The binder, a nanobody, covers a surface formed by several strands, their neighbouring loops and a short helical stretch of a CSD domain-containing protein from Halobacteriales. This surface mixes aromatic and aliphatic side chains with small polar and charged ones. All structures and binding effects described here, however plausible, are computed rather than measured.

Target sequence: MNHESLTKGTVSHVNAASQSGFIETEATAKDVLFLPNAVRDHLPELGEEVTFEMVETRTGPRAAKLSRT

Starting binder sequence: QVQLVETGGGLVQPGGSLRLSCTASGFIDDDDYLNWVRQAPGKGLEWLSGIVDGEGSTYYADSVKGRFTISRDNAKNTLYLQMNSLQPDDTAVYFCAKLDYSGYYYGSGYDGLIWGQGTQVTVSS

Predicted structure:
């Protein structure tokens, strides 16, 4: 139960100007947006493998609690 | 197609305050991610702050925490940046920007920012 929402993915986009980006995952057809609140220390790098909580929002899926694998 | 226009820049003395406005000409969704970014002369872009409108979640770069406050007035379709305790190295062109989701389905990274034209802030005695 506790980690049902954890999803694996690969960072497909990083935008330093907005401190945001996208994660590609087999769990969804849409790449998953991450915002600054999902990142603890620093922006992940393009191509980095991560785990995250999937959160559905009105504008699409969003990642929370990004962690390196 | 949203267009963004920044206003409120100007000349201010060190230690002074200034409030920037960014007015949108199109619909801004309450889940939209809106940002303030600046560019000092001869330097790259520096992200300052962001807000997710409907949640009211706000984010700040360490360099401006405690001095700058981002806020939103949905009735006026306007994003604000309250800047306090300004120093000479805050001198820059200040831009507002909205994250454009329109391209992310294609996997090519079409996602980018929709930018305003910028407003000049100069901090000088």

Residues are numbered sequentially along each chain, not by an antibody scheme.

## Candidate 1

Is the variant with Tyr101Asp and Leu113Trp predicted to bind better than the starting design?

No, it is predicted to be worse. In the binder's CDR3, Tyr101 rests against target Phe22, Leu33 and Thr59, whereas aspartate only grazes Thr59. Binder Leu113 meets target Asn15 and Ser18, but tryptophan finds no lasting partner, and the binder shifts position. Lost nonpolar packing is a likely cause, though either swap could be responsible.

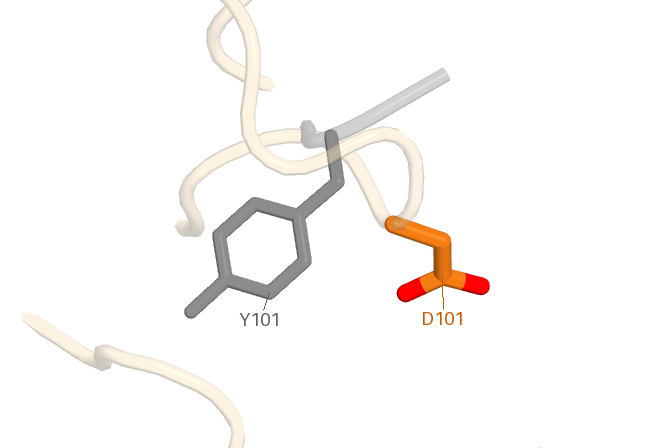
Tyr101Asp, with the old binder laid onto the new pose, has the old side chain gray and the new one orange; target residues, blue elsewhere, are too distant to appear. In every panel, a dashed line is a polar contact in that particular model; only those that persist from model to model count as bonds in the text.

## Candidate 2

What is the call on Tyr33Asp with Leu99Phe: keep, cut or indifferent?

Cut; predicted binding worsens sharply. In the current lead, CDR1's Tyr33 hydrogen-bonds to the backbone of target Ser18 and lies against Ser18, Ser20, Leu35 and Pro36, while CDR3's Leu99 touches target Leu33. The variant cannot be placed reliably, so its contacts are unknown. A short, charged aspartate seems ill suited to the partly nonpolar site of the ring.

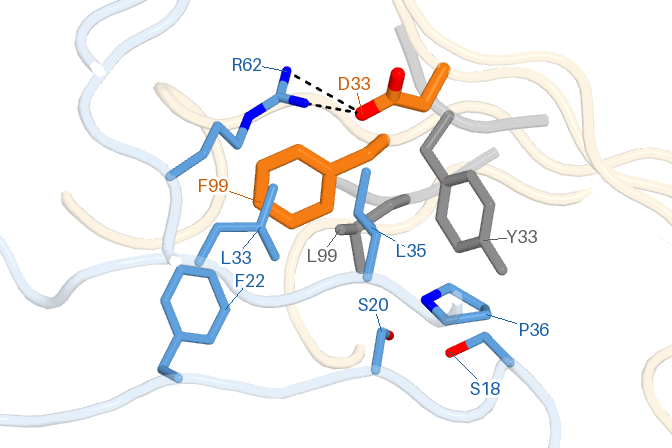
Tyr33Asp and Leu99Phe are shown with target Ser18, Phe22, Leu33, Leu35 and Pro36.

## Candidate 3

Would the binder bind better or worse after Tyr33Thr alone?

Far worse, according to the prediction, and no dependable binding arrangement emerges. This swap isolates binder position 33. Threonine keeps a hydroxyl, but it is probably too short to reach the target's Ser18 backbone while covering Leu35 and Pro36.

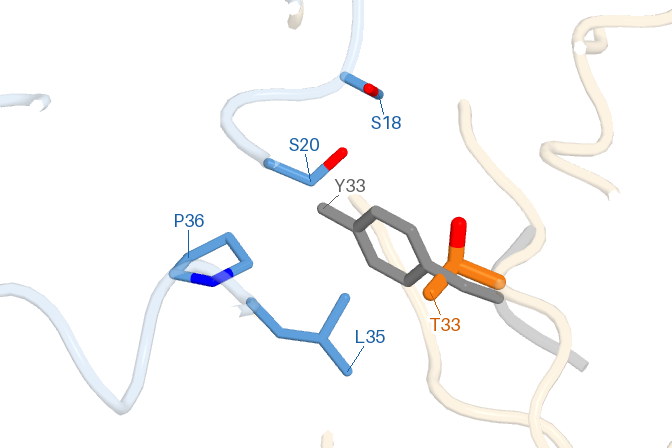
Tyr33Thr, laid onto the earlier design's pose, appears with target Ser18, Ser20, Leu35 and Pro36.

## Candidate 4

True or false: with Asn35Gln and Gly109Gln, predicted binding falls short of the current lead's?

True, it is expected to bind less well. Glutamine at CDR1 position 35 touches target Ser18, as asparagine does. In CDR3, Gly109 only brushes target His13 and its replacement holds no contact, while binder Asp111 gains a backbone hydrogen bond to target Asn15. These small changes do not explain the decline.

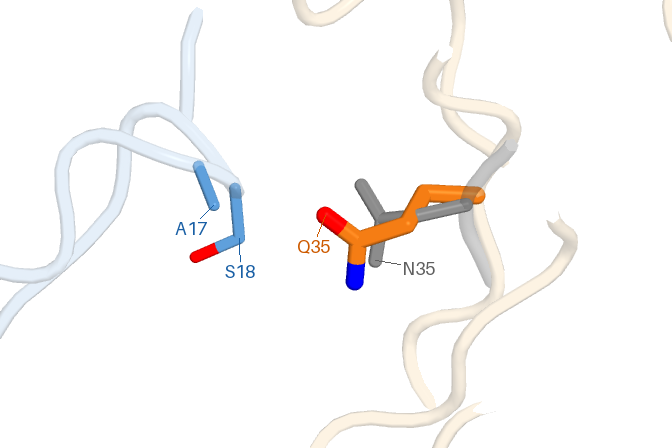
Asn35Gln is shown beside target Ala17 and Ser18.

## Candidate 5

If the budget covers only variants predicted to improve binding, does Glu55Trp qualify?

It doesn't; computed binding is about level. In CDR2, Glu55 forms a salt bridge with target Arg62, whereas tryptophan leans against that arginine and Thr57. The broad ring may repay roughly what the lost charge pairing costs. The starting design remains the current lead.

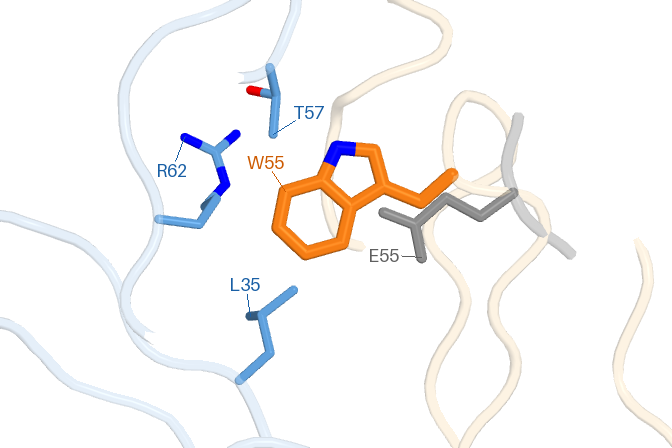
Glu55Trp is shown with target Leu35, Thr57 and Arg62.

## Candidate 6

Is the variant with Asn35Gly and Asp111Thr predicted to be the better binder?

No, it is predicted to be much worse, with no trustworthy placement on the target. In the current lead, binder Asn35 touches target Ser18, and CDR3's Asp111 makes a backbone hydrogen bond to target His13. Glycine removes a contacting side chain and branched threonine might reshape the loop, but their effects cannot be separated.

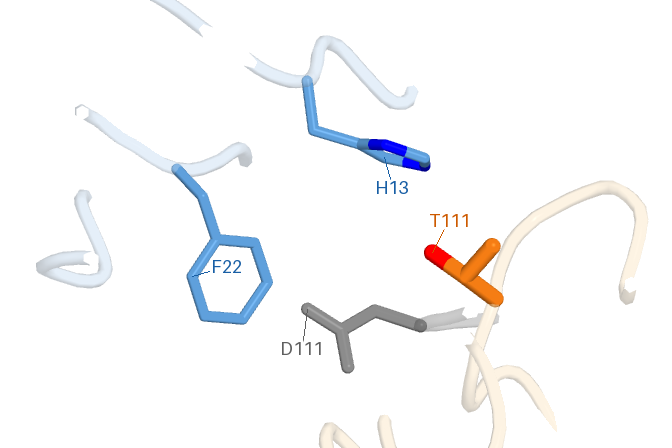
Asp111Thr, laid onto the earlier design's pose, appears with target His13 and Phe22.

## Candidate 7

Keep, cut or indifferent: where does Tyr33Arg with Tyr104Asp fall?

Cut; modelled binding is far weaker, and the binder's position becomes uncertain. The swaps remove the CDR1 ring beside target Leu35 and Pro36, and a CDR3 ring touching target Phe22 and Asp31. Arginine is long, but it is also flexible and charged, so it probably cannot reproduce tyrosine's fit.

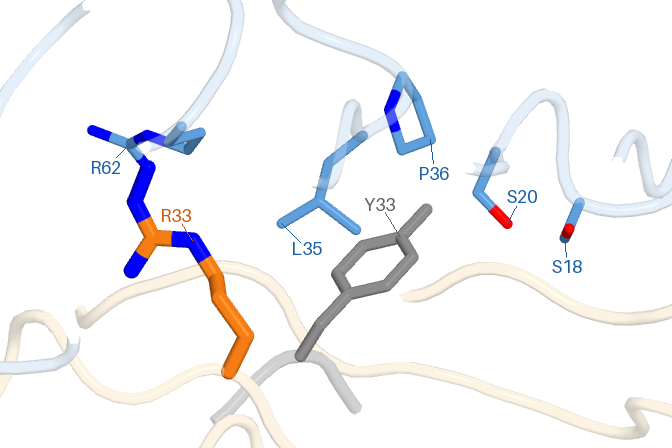
Tyr33Arg is shown with target Ser18, Ser20, Leu35, Pro36 and Arg62.

## Candidate 8

Would binding be better or worse after Tyr101Trp and Tyr104Phe?

Better, the prediction says, and both swaps enter the current lead. Binder Trp101 retains tyrosine's contacts with target Leu33 and Thr59 but gives up Phe22. Binder Phe104 stays against target Phe22 and trades target Asp31 for His13. A larger ring and a less polar one may fit these strands better, though neither swap earns the credit alone.

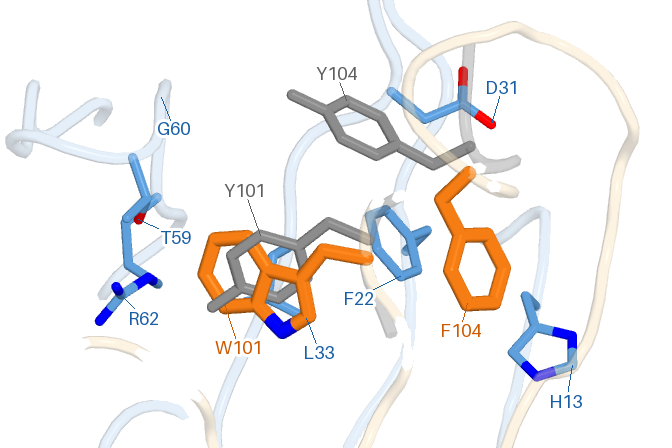
Tyr101Trp and Tyr104Phe are shown with target His13, Phe22, Asp31, Leu33 and Thr59.

## Candidate 9

True or false: with Tyr33Phe and Val52Ile, predicted binding falls short of the current lead's?

True, it is predicted to bind far less well, and no reliable complex emerges. Phenylalanine keeps the ring of binder Tyr33 but lacks the hydroxyl, which suggests that the hydrogen bond to target Ser18 matters. However, CDR2's Val52 just skims target Leu35, and a bulkier isoleucine could also crowd the site.

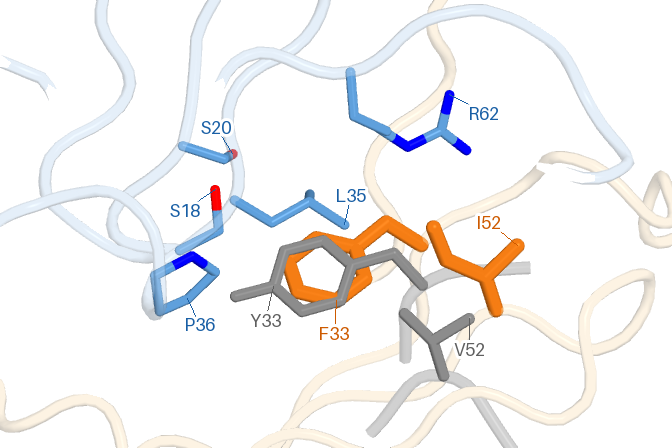
Tyr33Phe and Val52Ile are shown with target Ser18, Ser20, Leu35, Pro36 and Arg62.

## Candidate 10

On a budget reserved for predicted gains, does Asp30Glu with Asp111Arg qualify?

It qualifies; computed binding goes up, and both swaps are carried forward. CDR1's Asp30 pairs with target Arg58 in the starting design but has no stable partner in the current lead. Glutamate, one carbon longer, makes that salt bridge. Binder Arg111 loses aspartate's hydrogen bond, by now to target Asn15, and holds no contact, while binder Leu113 gains target Ala17. Glutamate's reach is a plausible explanation, but it is not tested alone.

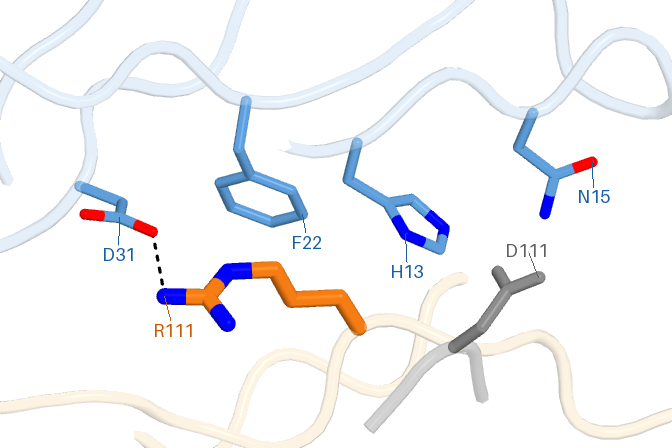
Asp111Arg is shown with target His13, Asn15, Phe22 and Asp31.

## Candidate 11

Is the variant with binder swaps Asp31Ile and Asn35Ser predicted to bind better?

No, it is predicted to be far worse. Binder Asp31 forms a salt bridge with target Arg58 and touches Thr59. Isoleucine scarcely reaches that arginine, and binder Glu30 loses its bridge too. The shorter Ser35 of the binder also lets go of target Ser18. Together, these losses probably loosen CDR1's hold.

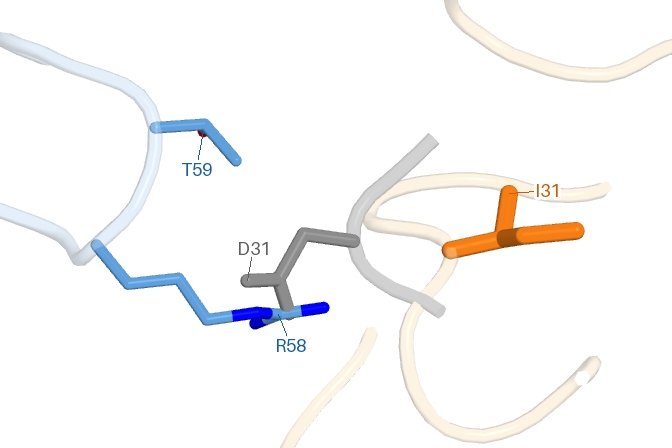
Binder Asp31Ile is shown with target Arg58 and Thr59.

## Candidate 12

What is the call on binder swaps Asp31Trp and Tyr59Glu: keep, cut or indifferent?

Cut; predicted binding worsens. Tryptophan still lies against target Arg58 and Thr59 but cannot form aspartate's salt bridge. In CDR2, Tyr59 covers target Leu35, Pro36 and Asn37, while glutamate keeps only the last two. The missing charge pair, the reduced nonpolar cover or both may account for the decline.

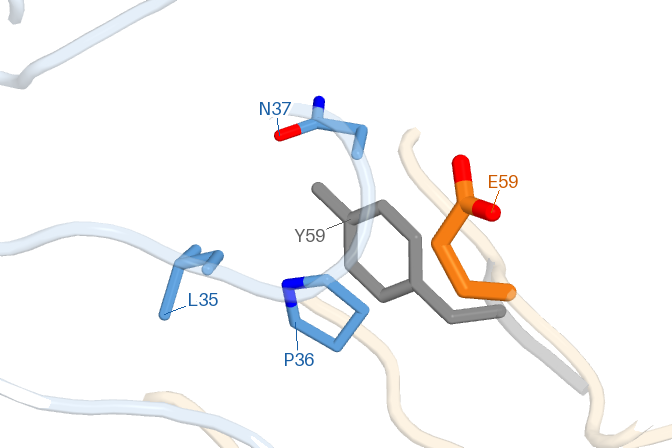
Tyr59Glu is shown with target Leu35, Pro36 and Asn37.

## Candidate 13

Would the binder bind better or worse after Phe104Gly?

Better, as modelled, so glycine joins the current lead. By this stage binder Phe104 has no persistent target contact, whereas Gly104 forms a backbone-to-backbone hydrogen bond with target Asp31. Binder Tyr105 and Tyr106 now settle against target Ala29, with Tyr106 adding another bond between backbones. Glycine's small size and flexibility probably let CDR3 lie closer along this target loop.

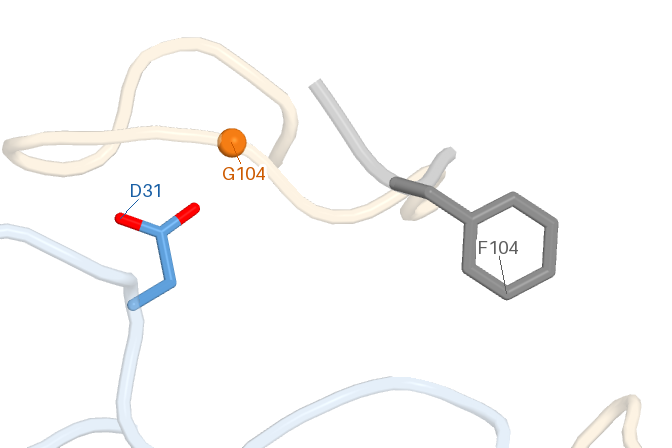
Phe104Gly, with the old binder laid onto the new pose, appears beside target Asp31.

## Candidate 14

True or false: with Tyr105Phe, predicted binding falls short of the current lead's?

False; it is expected to bind about as well. Either ring at this CDR3 position rests on target Ala29 and Lys30, so the hydroxyl appears to add little. With no clear gain, the current lead keeps tyrosine.

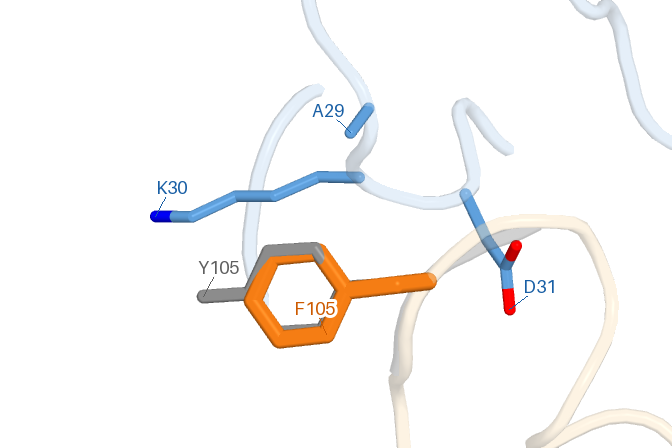
Tyr105Phe is shown with target Ala29, Lys30 and Asp31.

## Candidate 15

If only predicted improvements are funded, does Tyr33Asn with Gly107Arg qualify?

It doesn't; computed binding drops steeply, leaving no credible pose. Asparagine can form hydrogen bonds but lacks the reach and broad face that binder Tyr33 offers to target Ser18, Leu35 and Pro36. CDR3's Gly107 makes a backbone hydrogen bond to target Asp31, which a bulky arginine might also disturb.

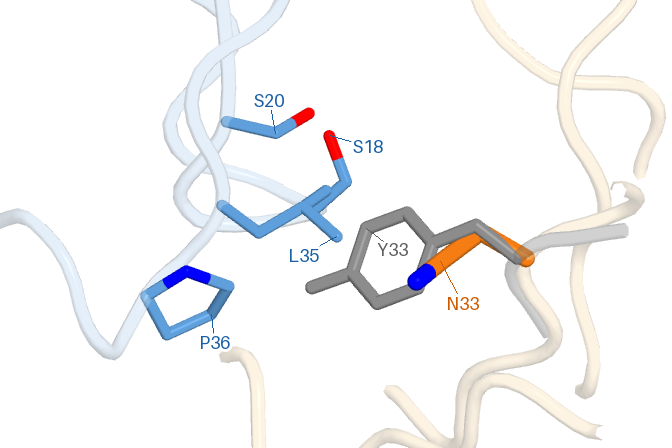
Tyr33Asn, laid onto the earlier design's pose, appears with target Ser18, Ser20, Leu35 and Pro36.

## Candidate 16

Is the variant with Gly104Asp and Tyr110Pro predicted to be the better binder?

No, it is predicted to be worse. Binder Asp104 gains a salt bridge with target Lys30 but loses glycine's backbone bond to target Asp31. Proline gives up binder Tyr110's packing against target His13 and Phe22 and its hydrogen bond to Asn15. Binder Tyr106 and Gly107 also lose backbone bonds, and Leu113 leaves target Asn15. One new charge pair apparently cannot offset so much disruption across CDR3.

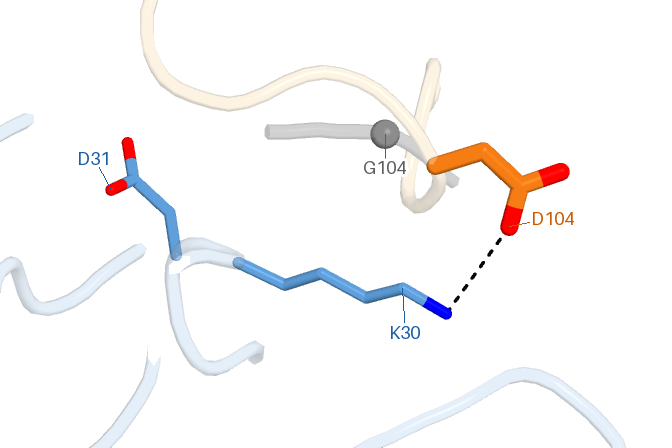
Gly104Asp is shown with target Lys30 and Asp31.

## The resulting design

Which design ranks best overall?

Candidate 13 does, with a confidently modelled interface and far better predicted binding than the start. It carries Asp30Glu, Tyr101Trp, Tyr104Gly (by way of phenylalanine) and Asp111Arg.

Its sequence: QVQLVETGGGLVQPGGSLRLSCTASGFIDEDDYLNWVRQAPGKGLEWLSGIVDGEGSTYYADSVKGRFTISRDNAKNTLYLQMNSLQPDDTAVYFCAKLDWSGGYYGSGYRGLIWGQGTQVTVSS

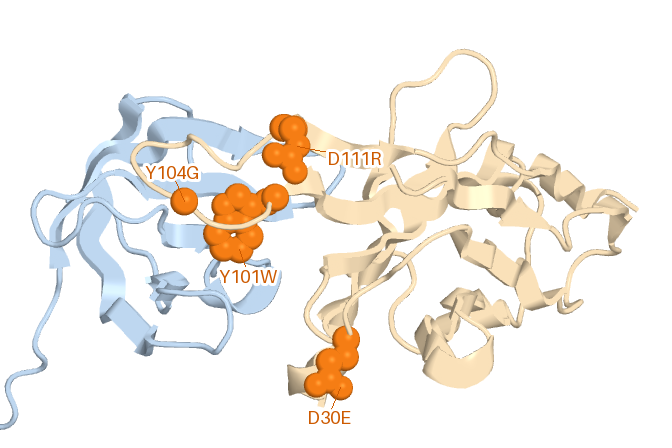
The whole final complex has the target in pale blue and the binder in pale orange, with side chains that differ from the start as orange spheres.

What does this target want from a binder?

The predictions most consistently favor tyrosine at binder position 33, where it covers target Leu35 and Pro36 and hydrogen-bonds to the Ser18 backbone. Every candidate lacking it fares far worse, although only threonine is tested alone. They also favor acidic side chains at binder positions 30 and 31, facing target Arg58. Binder Asn35 and Tyr59 seem worth retaining, on the evidence of paired swaps. The framework's Trp47 and Trp115 both touch target Ala17, but neither is varied.

In CDR3, the favored arrangement has aromatic rings at 101 and 110 around target Phe22, with glycines at 104 and 107 where the backbone bonds to target Asp31. There is some freedom at binder position 55, which accepts glutamate or tryptophan, and at 105, which accepts tyrosine or phenylalanine. The predictions argue against trading the contacting rings for short or charged side chains, removing the charge of binder Asp31, or adding bulk where CDR3 runs along the target's backbone.